# Substitutions in a nanobody designed against a DUF4494 protein

## The starting interface

The starting design was a 124-residue nanobody (VHH) modelled with all three CDR loops against a DUF4494 domain-containing protein. Residues are numbered sequentially along each chain, not by an antibody scheme.

Target: MDEKFFVAKLTFSLPDENTGKMKKVREEKLVKGYSVTDVEAKVTEKYQNFTQDWRITAVSESKIDEVFQ

Starting nanobody: QVKLEESGGGLVQAGGSLRLSCAASERWLIHLNMAWFRQAPGAEREFVAVIDGVFGPIYYADSVKGRFTISRDNAKVTVYLQMNNLKREDTAVYFCAVVVNDLRYRRVSSAAYWGQGTQVTVSS

Co-folded model of the target and the binder:
């Protein structure tokens, strides 16, 4: 079975550079995996030591089939 | 308090090398995307390199590919930019940044935190 590309959307609660007040910041990561569940597990493992509040808000399959550098 | 502190800039002859350092004040910062941008006099700030702290991919601007290397030392909470075969067009203020949008990491607007910058000047 071949891996597919997924887009994982995350939200972080990070301090604003100037004011220090917490704000929500969105991130999108392109992740290869076999399923939504597989990608959720990969992302969760990678961020398991991240000390700021965060969560996965969505994972969806992408139509991207190749990434050029 | 979030702080990025660049060092290692200076004057160097064309063909020479410099190594820039960026110390992060908080360990969690290196789990995000750590990047270098630069700004030449009279120009817009432009992307140089990024290292993804979670998945590990590294990307370079085409103009520096093969000459510059971004790396990190997690124990020192520090990101480096090794600059080899420097050219006069590399003269700029170099800024360390934390970028939080992985898909748009080249954009200045995707940077959540900035350092103060370190001057690199490449002569003749």
């Amino acid at each position: 079975m071949d891996e597919k590309f997924f887009v994982a959307k995350l939200t972080f609660s990070l301090p604003d550079e100037n004011t220090g007040k917490m704000k929500k910041v969105r991130e999108e990561k392109l992740v290869k995996g076999y399923s939504v569940t597989d990608v959720e597990a990969k992302v969760t493992e990678k961020y398991q030591n991240f000390t700021q509040d965060w969560r996965i808000t969505a994972v969806s399959e992408s139509k991207i089939d190749e990434v050029f550098q | 308090q979030v702080k990025l502190e660049e060092s290692g800039g200076g004057l160097v002859q064309a063909g020479g090398s410099l190594r820039l350092s960026c110390a992060a004040s908080e360990r969690w910062l290196i789990h995000l995307n750590m990047a270098w941008f630069r700004q030449a006099p009279g120009a817009e700030r432009e992307f140089v390199a990024v290292i993804d702290g979670v998945f590990g991919p590294i990307y370079y601007a085409d103009s520096v590919k093969g000459r510059f290397t971004i790396s990190r030392d997690n124990a020192k909470v520090t990101v480096y930019l090794q600059m080899n075969n420097l050219k006069r067009e590399d003269t700029a203020v170099y800024f360390c940044a934390v970028v939080v949008n992985d898909l748009r990491y080249r954009r200045v607007s995707s940077a959540a935190y900035w350092g103060q910058g370190t001057q690199v000047t490449v002569s003749s």

In CDR1, W28, H31 and L32 gathered around target F50. In CDR2, D52 formed a salt bridge with target K29, while V54 and F55 rested on the target helix bearing K46. CDR3 followed the target strand from V25 to K29, and the nanobody's Y113 and W114 met target P15 and E17.

All structures and effects described here are model predictions, untested by experiment. Each candidate was built on, and compared with, the best design so far, termed the reference.

## CDR contacts with the target's strands, helix and loops

The first candidate combined L32→E, Y59→T and D102→W. L32 had packed against target F12 and F50, Y59 had grazed target Q69, and D102 had paired with target K29 near the like-charged E27. The predicted verdict on binding was strongly unfavorable. No reliable pose emerged. A carboxylate among aromatic rings is a plausible liability, but the three effects could not be separated.

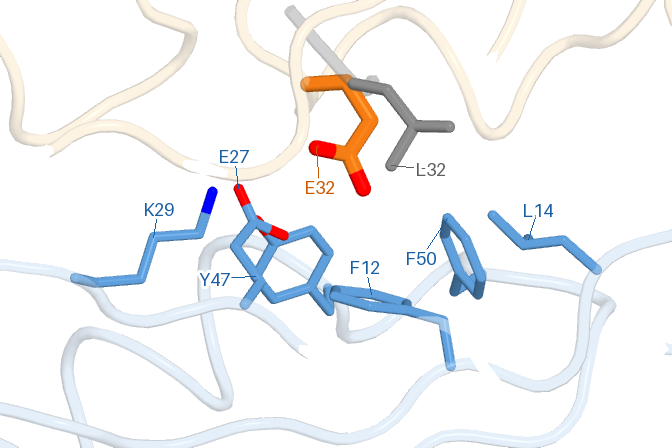
L32→E near target F12, L14 and F50, with the old side chain gray, the new one orange and target residues blue. Each close-up shows one of several predicted models, with close polar atoms joined by dashes; only those that persist from model to model count as bonds in the text.

N101→Y altered a CDR3 residue whose backbone hydrogen-bonded to target E27. Introducing it was predicted to lower binding. The complex could not be modelled with confidence; the bulky ring may have hindered the loop's approach to the strand.

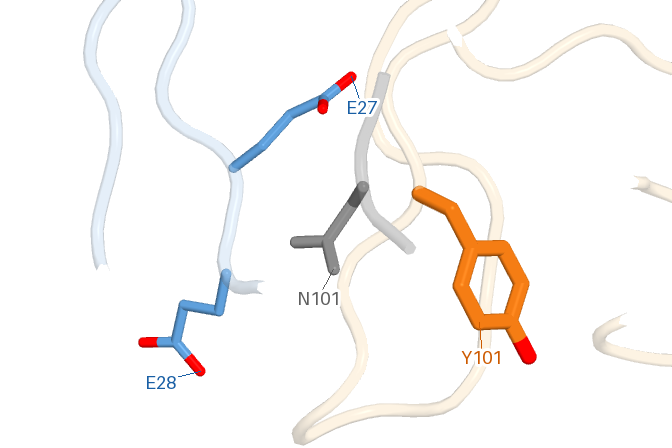
N101→Y beside target E27 and E28.

V54→I added a carbon to a side chain resting on target K46 and Y47. Computed binding was essentially unaltered, and the reference was retained. I54 only brushed K46, and the neighboring F55 lost target V43, so the extra bulk bought no extra packing.

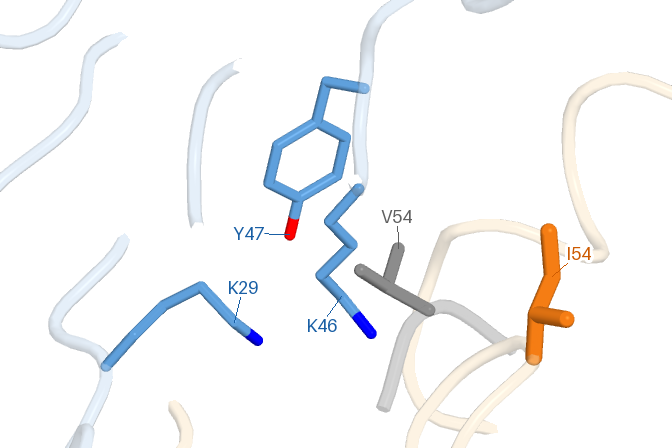
V54→I near target K29, K46 and Y47.

H31→F replaced an imidazole lying against target F50. The prediction was enhanced binding, and this candidate became the reference. F31 reached target Y47 and N49 as well as F50, suggesting that a larger, nonpolar ring covered this aromatic patch more fully. Nearby, W28 gained a hydrogen bond to target Q52, while L32 lost contact with F50.

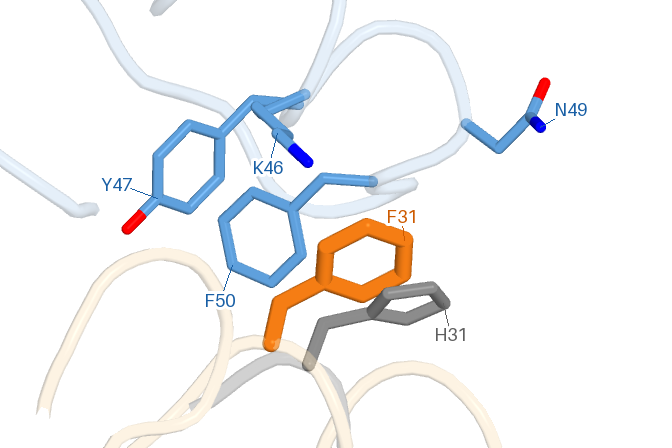
H31→F among target K46, Y47, N49 and F50.

D52→F, I58→L and D102→M were applied together. D52 had bridged to target K29 while lying near target E27; I58 had only grazed target Q69, and D102 target E27 and E28. The variant was predicted to be far less able to bind. It had no dependable pose. Loss of the salt bridge is a reasonable suspect, although D52→F was not tested alone.

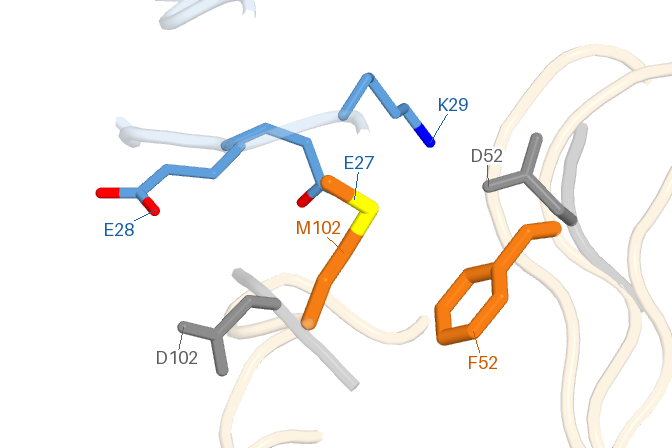
D52→F and D102→M near target E27, E28 and K29, with the variant laid onto the earlier design's pose.

Another candidate carried Y59→N, N101→K and A112→G. In the reference, Y59 packed against target Q69, the N101 backbone bonded to target R26 and E27, and A112 lightly touched target E17. Calculations indicated that the set strongly disfavored complex formation. The binding mode was unresolved and the cause uncertain, but placing a lysine near acidic target residues had not been enough to preserve the complex.

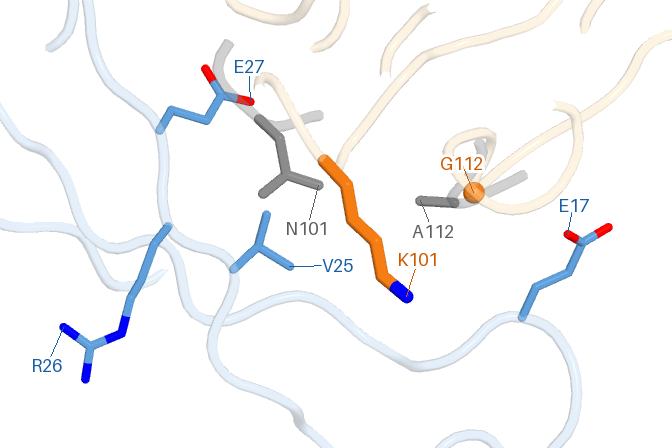
N101→K and A112→G with target E17, V25, R26 and E27.

## CDR1 and the flanks of CDR3

M34→R changed a CDR1 residue that had no persistent contact with the target. The computed verdict on binding was favorable, and R34 was carried forward. The arginine made no steady contact either, and the hydrogen bond from W28 to target Q52 disappeared. The contacts did not explain the gain.

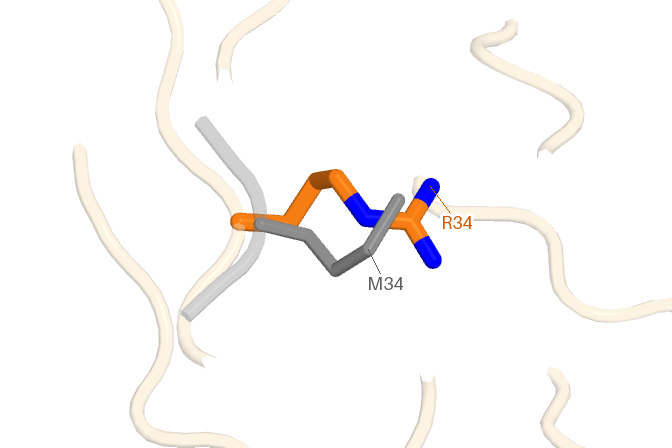
M34→R, with no target residue close enough to be drawn.

V100→Y enlarged a side chain that packed against target V25. This substitution was expected to lower binding. Y100 still touched V25 but found no new partner, and the nanobody's D102 now lay close to target E27. The ring may have shifted the loop and brought the two negative charges together.

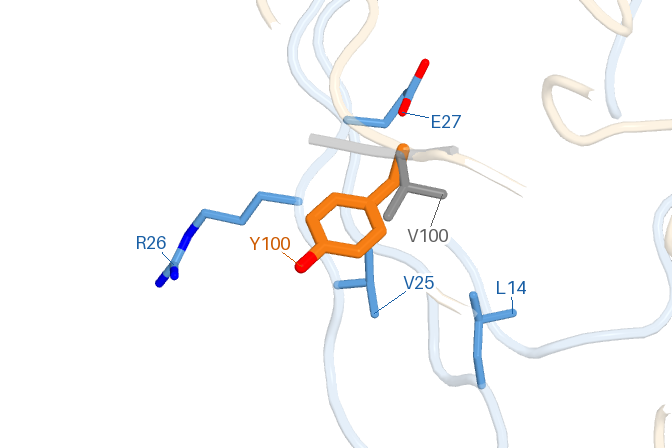
V100→Y near target L14, V25, R26 and E27.

Y113→H replaced a tyrosine that hydrogen-bonded to the backbone of target P15 and leaned on target E17. Much weaker binding was computed. No convincing pose was obtained. The shorter histidine probably could not reach the backbone as the tyrosine hydroxyl had, and it offered less surface for packing.

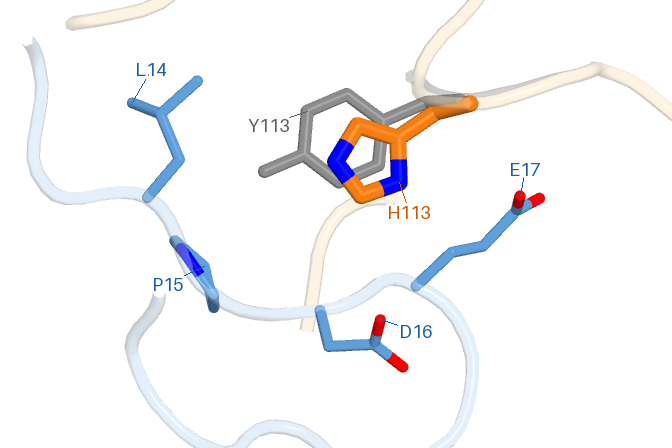
Y113→H near target L14, P15, D16 and E17, with the variant laid onto the earlier design's pose.

F31→G removed the ring that covered target Y47, N49 and F50. The prediction was sharply reduced binding. G31 made only a backbone hydrogen bond to Y47, which apparently could not replace the ring's packing. Glycine may also have loosened CDR1.

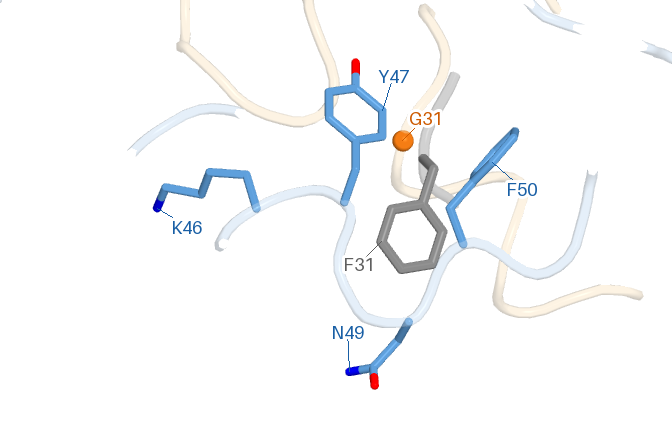
F31→G beside target K46, Y47, N49 and F50.

## CDR3, CDR2 and the target's E27–K29 strand

D102→F replaced an aspartate that, in this reference, only skimmed target E27. The variant was predicted to be better able to bind and became the reference. The F102 backbone hydrogen-bonded to E27, N101 packed against and bonded to target E28, and L103 formed a backbone-to-backbone bond with E28. Removing a negative charge beside two glutamates plausibly let CDR3 settle along the strand. Tryptophan and methionine had also removed that charge, but only alongside other substitutions that could have masked a benefit.

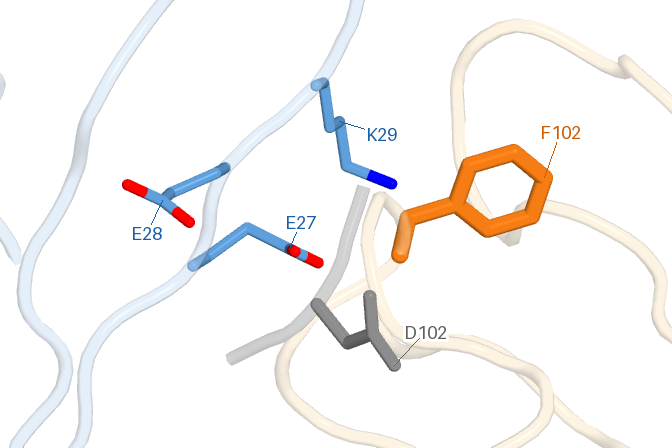
D102→F with target E27, E28 and K29, with the old binder laid onto the new pose.

P57→G, Y105→R and R107→Q changed three residues, none in steady contact with the target. Calculations indicated that together they favored complex formation, and all three were carried forward. The new residues also stayed clear of the target. Elsewhere, R104 gained a salt bridge with target E28, F102 packed against target K29, and L32 regained target F50, while N33 lost a hydrogen bond to K29 and F55 lost target V43. The benefit was probably indirect, through loop shape, and could not be assigned to one substitution.

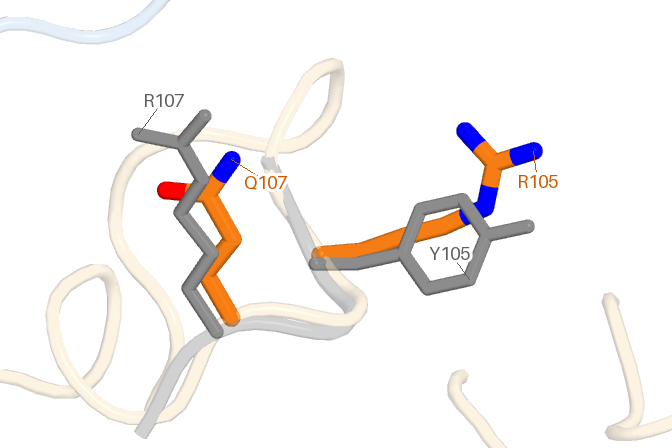
Y105→R and R107→Q, with no target residue close enough to be drawn.

L103→P altered a leucine that packed against target V7, E28 and K29 and bonded to E28 backbone to backbone. The predicted verdict on binding was unfavorable. P103 held no steady contact; N101 and F102 lost hydrogen bonds to target E28 and E27, respectively, and L32 left target F50. Proline lacks an amide hydrogen and restricts the backbone, which probably disrupted the pairing of loop and strand.

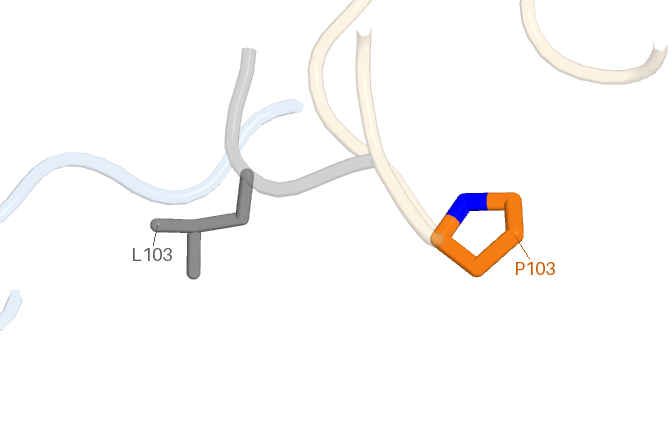
L103→P, with the old binder laid onto the new pose and no target residue close enough to be drawn.

D52→Y, F102→D and R104→Y were then combined. D52 and R104 had formed salt bridges with target K29 and E28, respectively, and F102 had packed against K29 with its backbone bonded to target E27 and E28. Introducing the three was predicted to lower binding greatly. No trustworthy pose remained. Removing the bridges and returning an acid to the acidic strand could each have contributed.

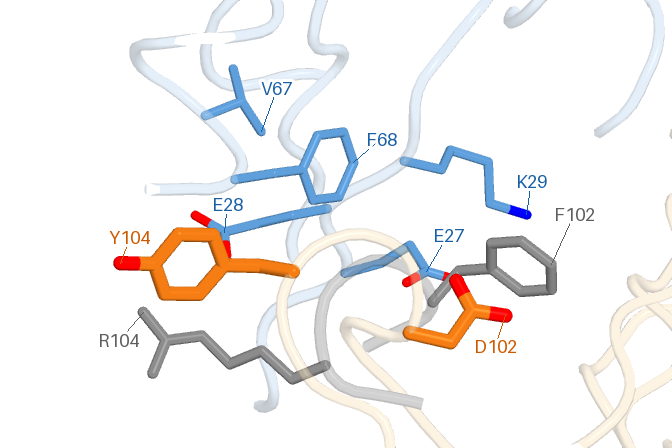
F102→D and R104→Y with target E27, E28, K29, V67 and F68, with the variant laid onto the earlier design's pose.

## The target surface around F50 and P15

W28→N replaced an indole that spanned target L14, P15, F50 and Q52. Computed binding was much weaker. N28 kept F50 and hydrogen-bonded to target T51, including its backbone, but lost the other partners. F55 regained target V43, whereas W114 lost its backbone bond to target E17. The new polar contacts appeared to be a poor exchange for broad nonpolar packing.

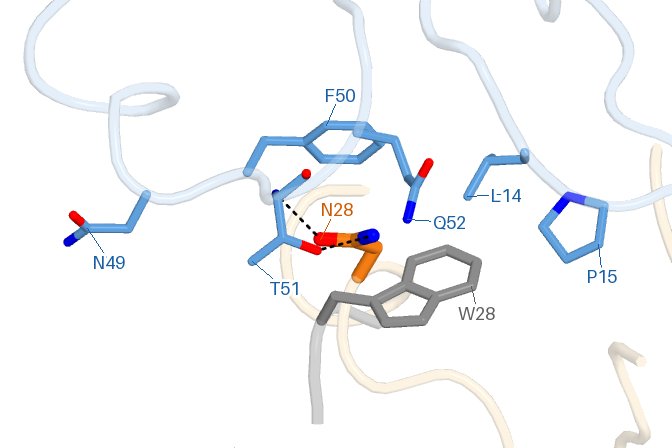
W28→N among target L14, P15, N49, F50, T51 and Q52.

L32→F enlarged a side chain nestled against target F12, L14 and F50. The prediction was greatly reduced binding. F32 touched the same residues; W28 lost target Q52, while N33 and F55 recovered contacts with target K29 and V43. These small shifts did not account for so large a drop, though the rigid ring may have crowded a site suited to leucine.

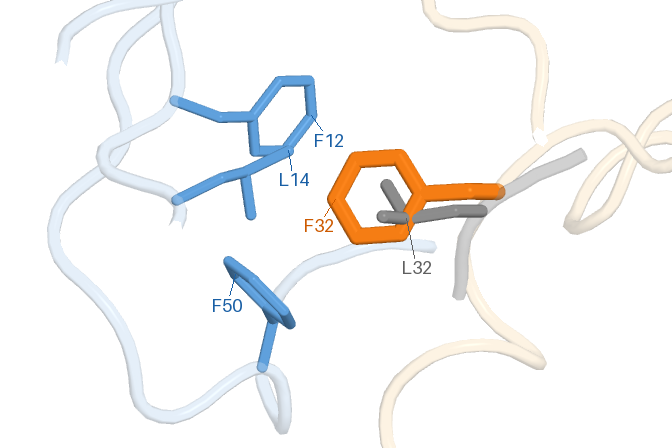
L32→F against target F12, L14 and F50.

F31→H restored the original residue where phenylalanine had covered target Y47, N49 and F50. The variant was predicted to be about as able to bind, and the reference kept F31. H31 lost N49 but held both Y47 and F50, whereas in the starting design it had packed only against F50. Either ring therefore seemed adequate in this background, and phenylalanine's earlier advantage may have depended on context.

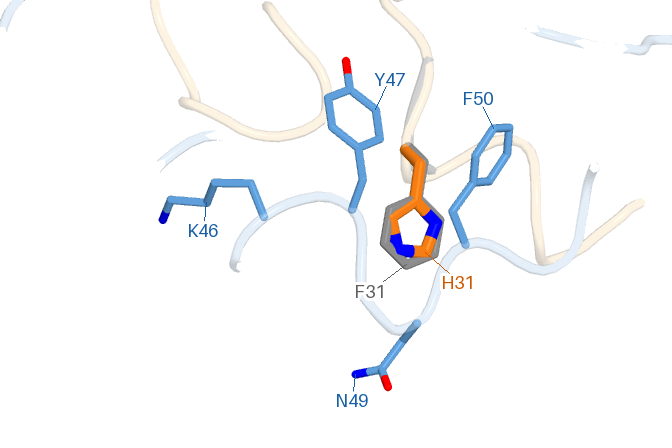
F31→H near target K46, Y47, N49 and F50.

W28→F, F55→Q and N101→Q affected all three CDRs. W28 had packed against target L14, P15, F50 and Q52, and F55 against target K29, V31 and K46, while N101 had touched and bonded to target E28. Calculations indicated that the combination strongly disfavored complex formation. F28 no longer reached L14, Q55 traded its packing for a hydrogen bond to the backbone of target L30, and Q101 merely grazed target R26 and E27. F102 and L32 also lost contacts. With losses so widespread, no single substitution could be blamed.

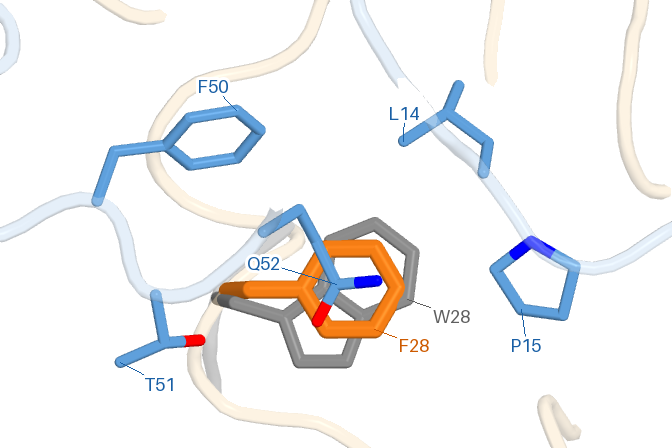
W28→F among target L14, P15, F50, T51 and Q52.

Y113→W replaced the tyrosine that bonded to the backbone of target P15 and rested on target E17. The computed verdict on binding was unfavorable. W113 packed against target L14, P15 and E17 but lacked the hydrogen bond. L32 lost target L14 and F50, and W114 lost its bond to E17. Together with the histidine result, this suggested that tyrosine's reach and hydroxyl mattered more than ring area.

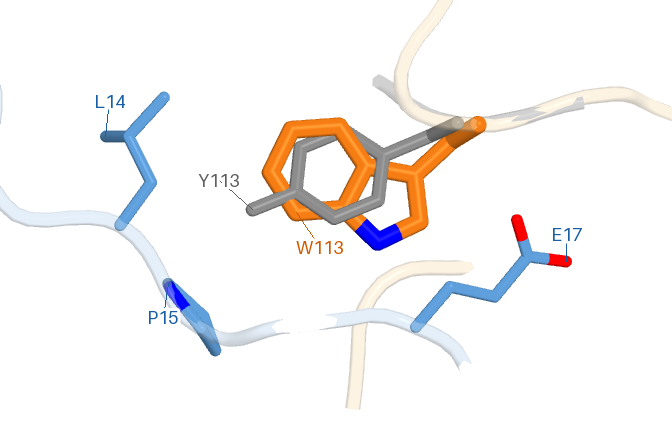
Y113→W beside target L14, P15 and E17.

## The final design

The best design carried H31→F, M34→R, P57→G, D102→F, Y105→R and R107→Q. It was predicted to bind far better than the starting nanobody, and its interface was modelled with confidence.

Final nanobody: QVKLEESGGGLVQAGGSLRLSCAASERWLIFLNRAWFRQAPGAEREFVAVIDGVFGGIYYADSVKGRFTISRDNAKVTVYLQMNNLKREDTAVYFCAVVVNFLRRRQVSSAAYWGQGTQVTVSS

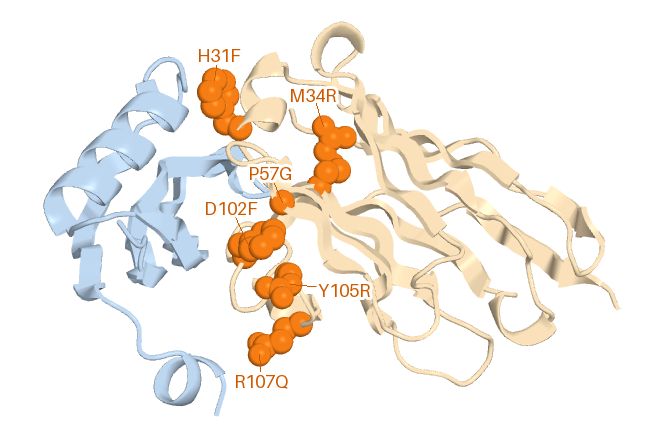
The final complex, with the target pale blue, the nanobody pale orange and side chains that differ from the start as orange spheres.

## What the target wants from a binder

On the largely nonpolar surface formed by target F12, L14, P15, Y47 and F50, the predictions favored tryptophan at nanobody position 28, a phenylalanine or histidine ring at 31, and leucine at 32. At the target's P15–E17 loop, they favored tyrosine at 113, which both packed and hydrogen-bonded.

Along the target's V25–K29 strand, they favored a CDR3 able to form backbone hydrogen bonds, with compact V100 and N101, uncharged F102 and the nonpolar L103. D52 and R104 complemented the charges of target K29 and E28, and F55 covered target K29, V31 and K46, although these three nanobody residues were changed only in combinations. Position 54 accepted valine or isoleucine. Positions outside direct contact also merit attention, since M34→R and the joint change at 57, 105 and 107 improved predicted binding.

The predictions argued against a small polar residue at 28, glycine at 31, phenylalanine at 32, tyrosine at 100 or 101, aspartate at 102, proline at 103, and histidine or tryptophan at 113. Overall, they favored side chains sized to their sites and an undisturbed pairing of CDR3 with the target strand.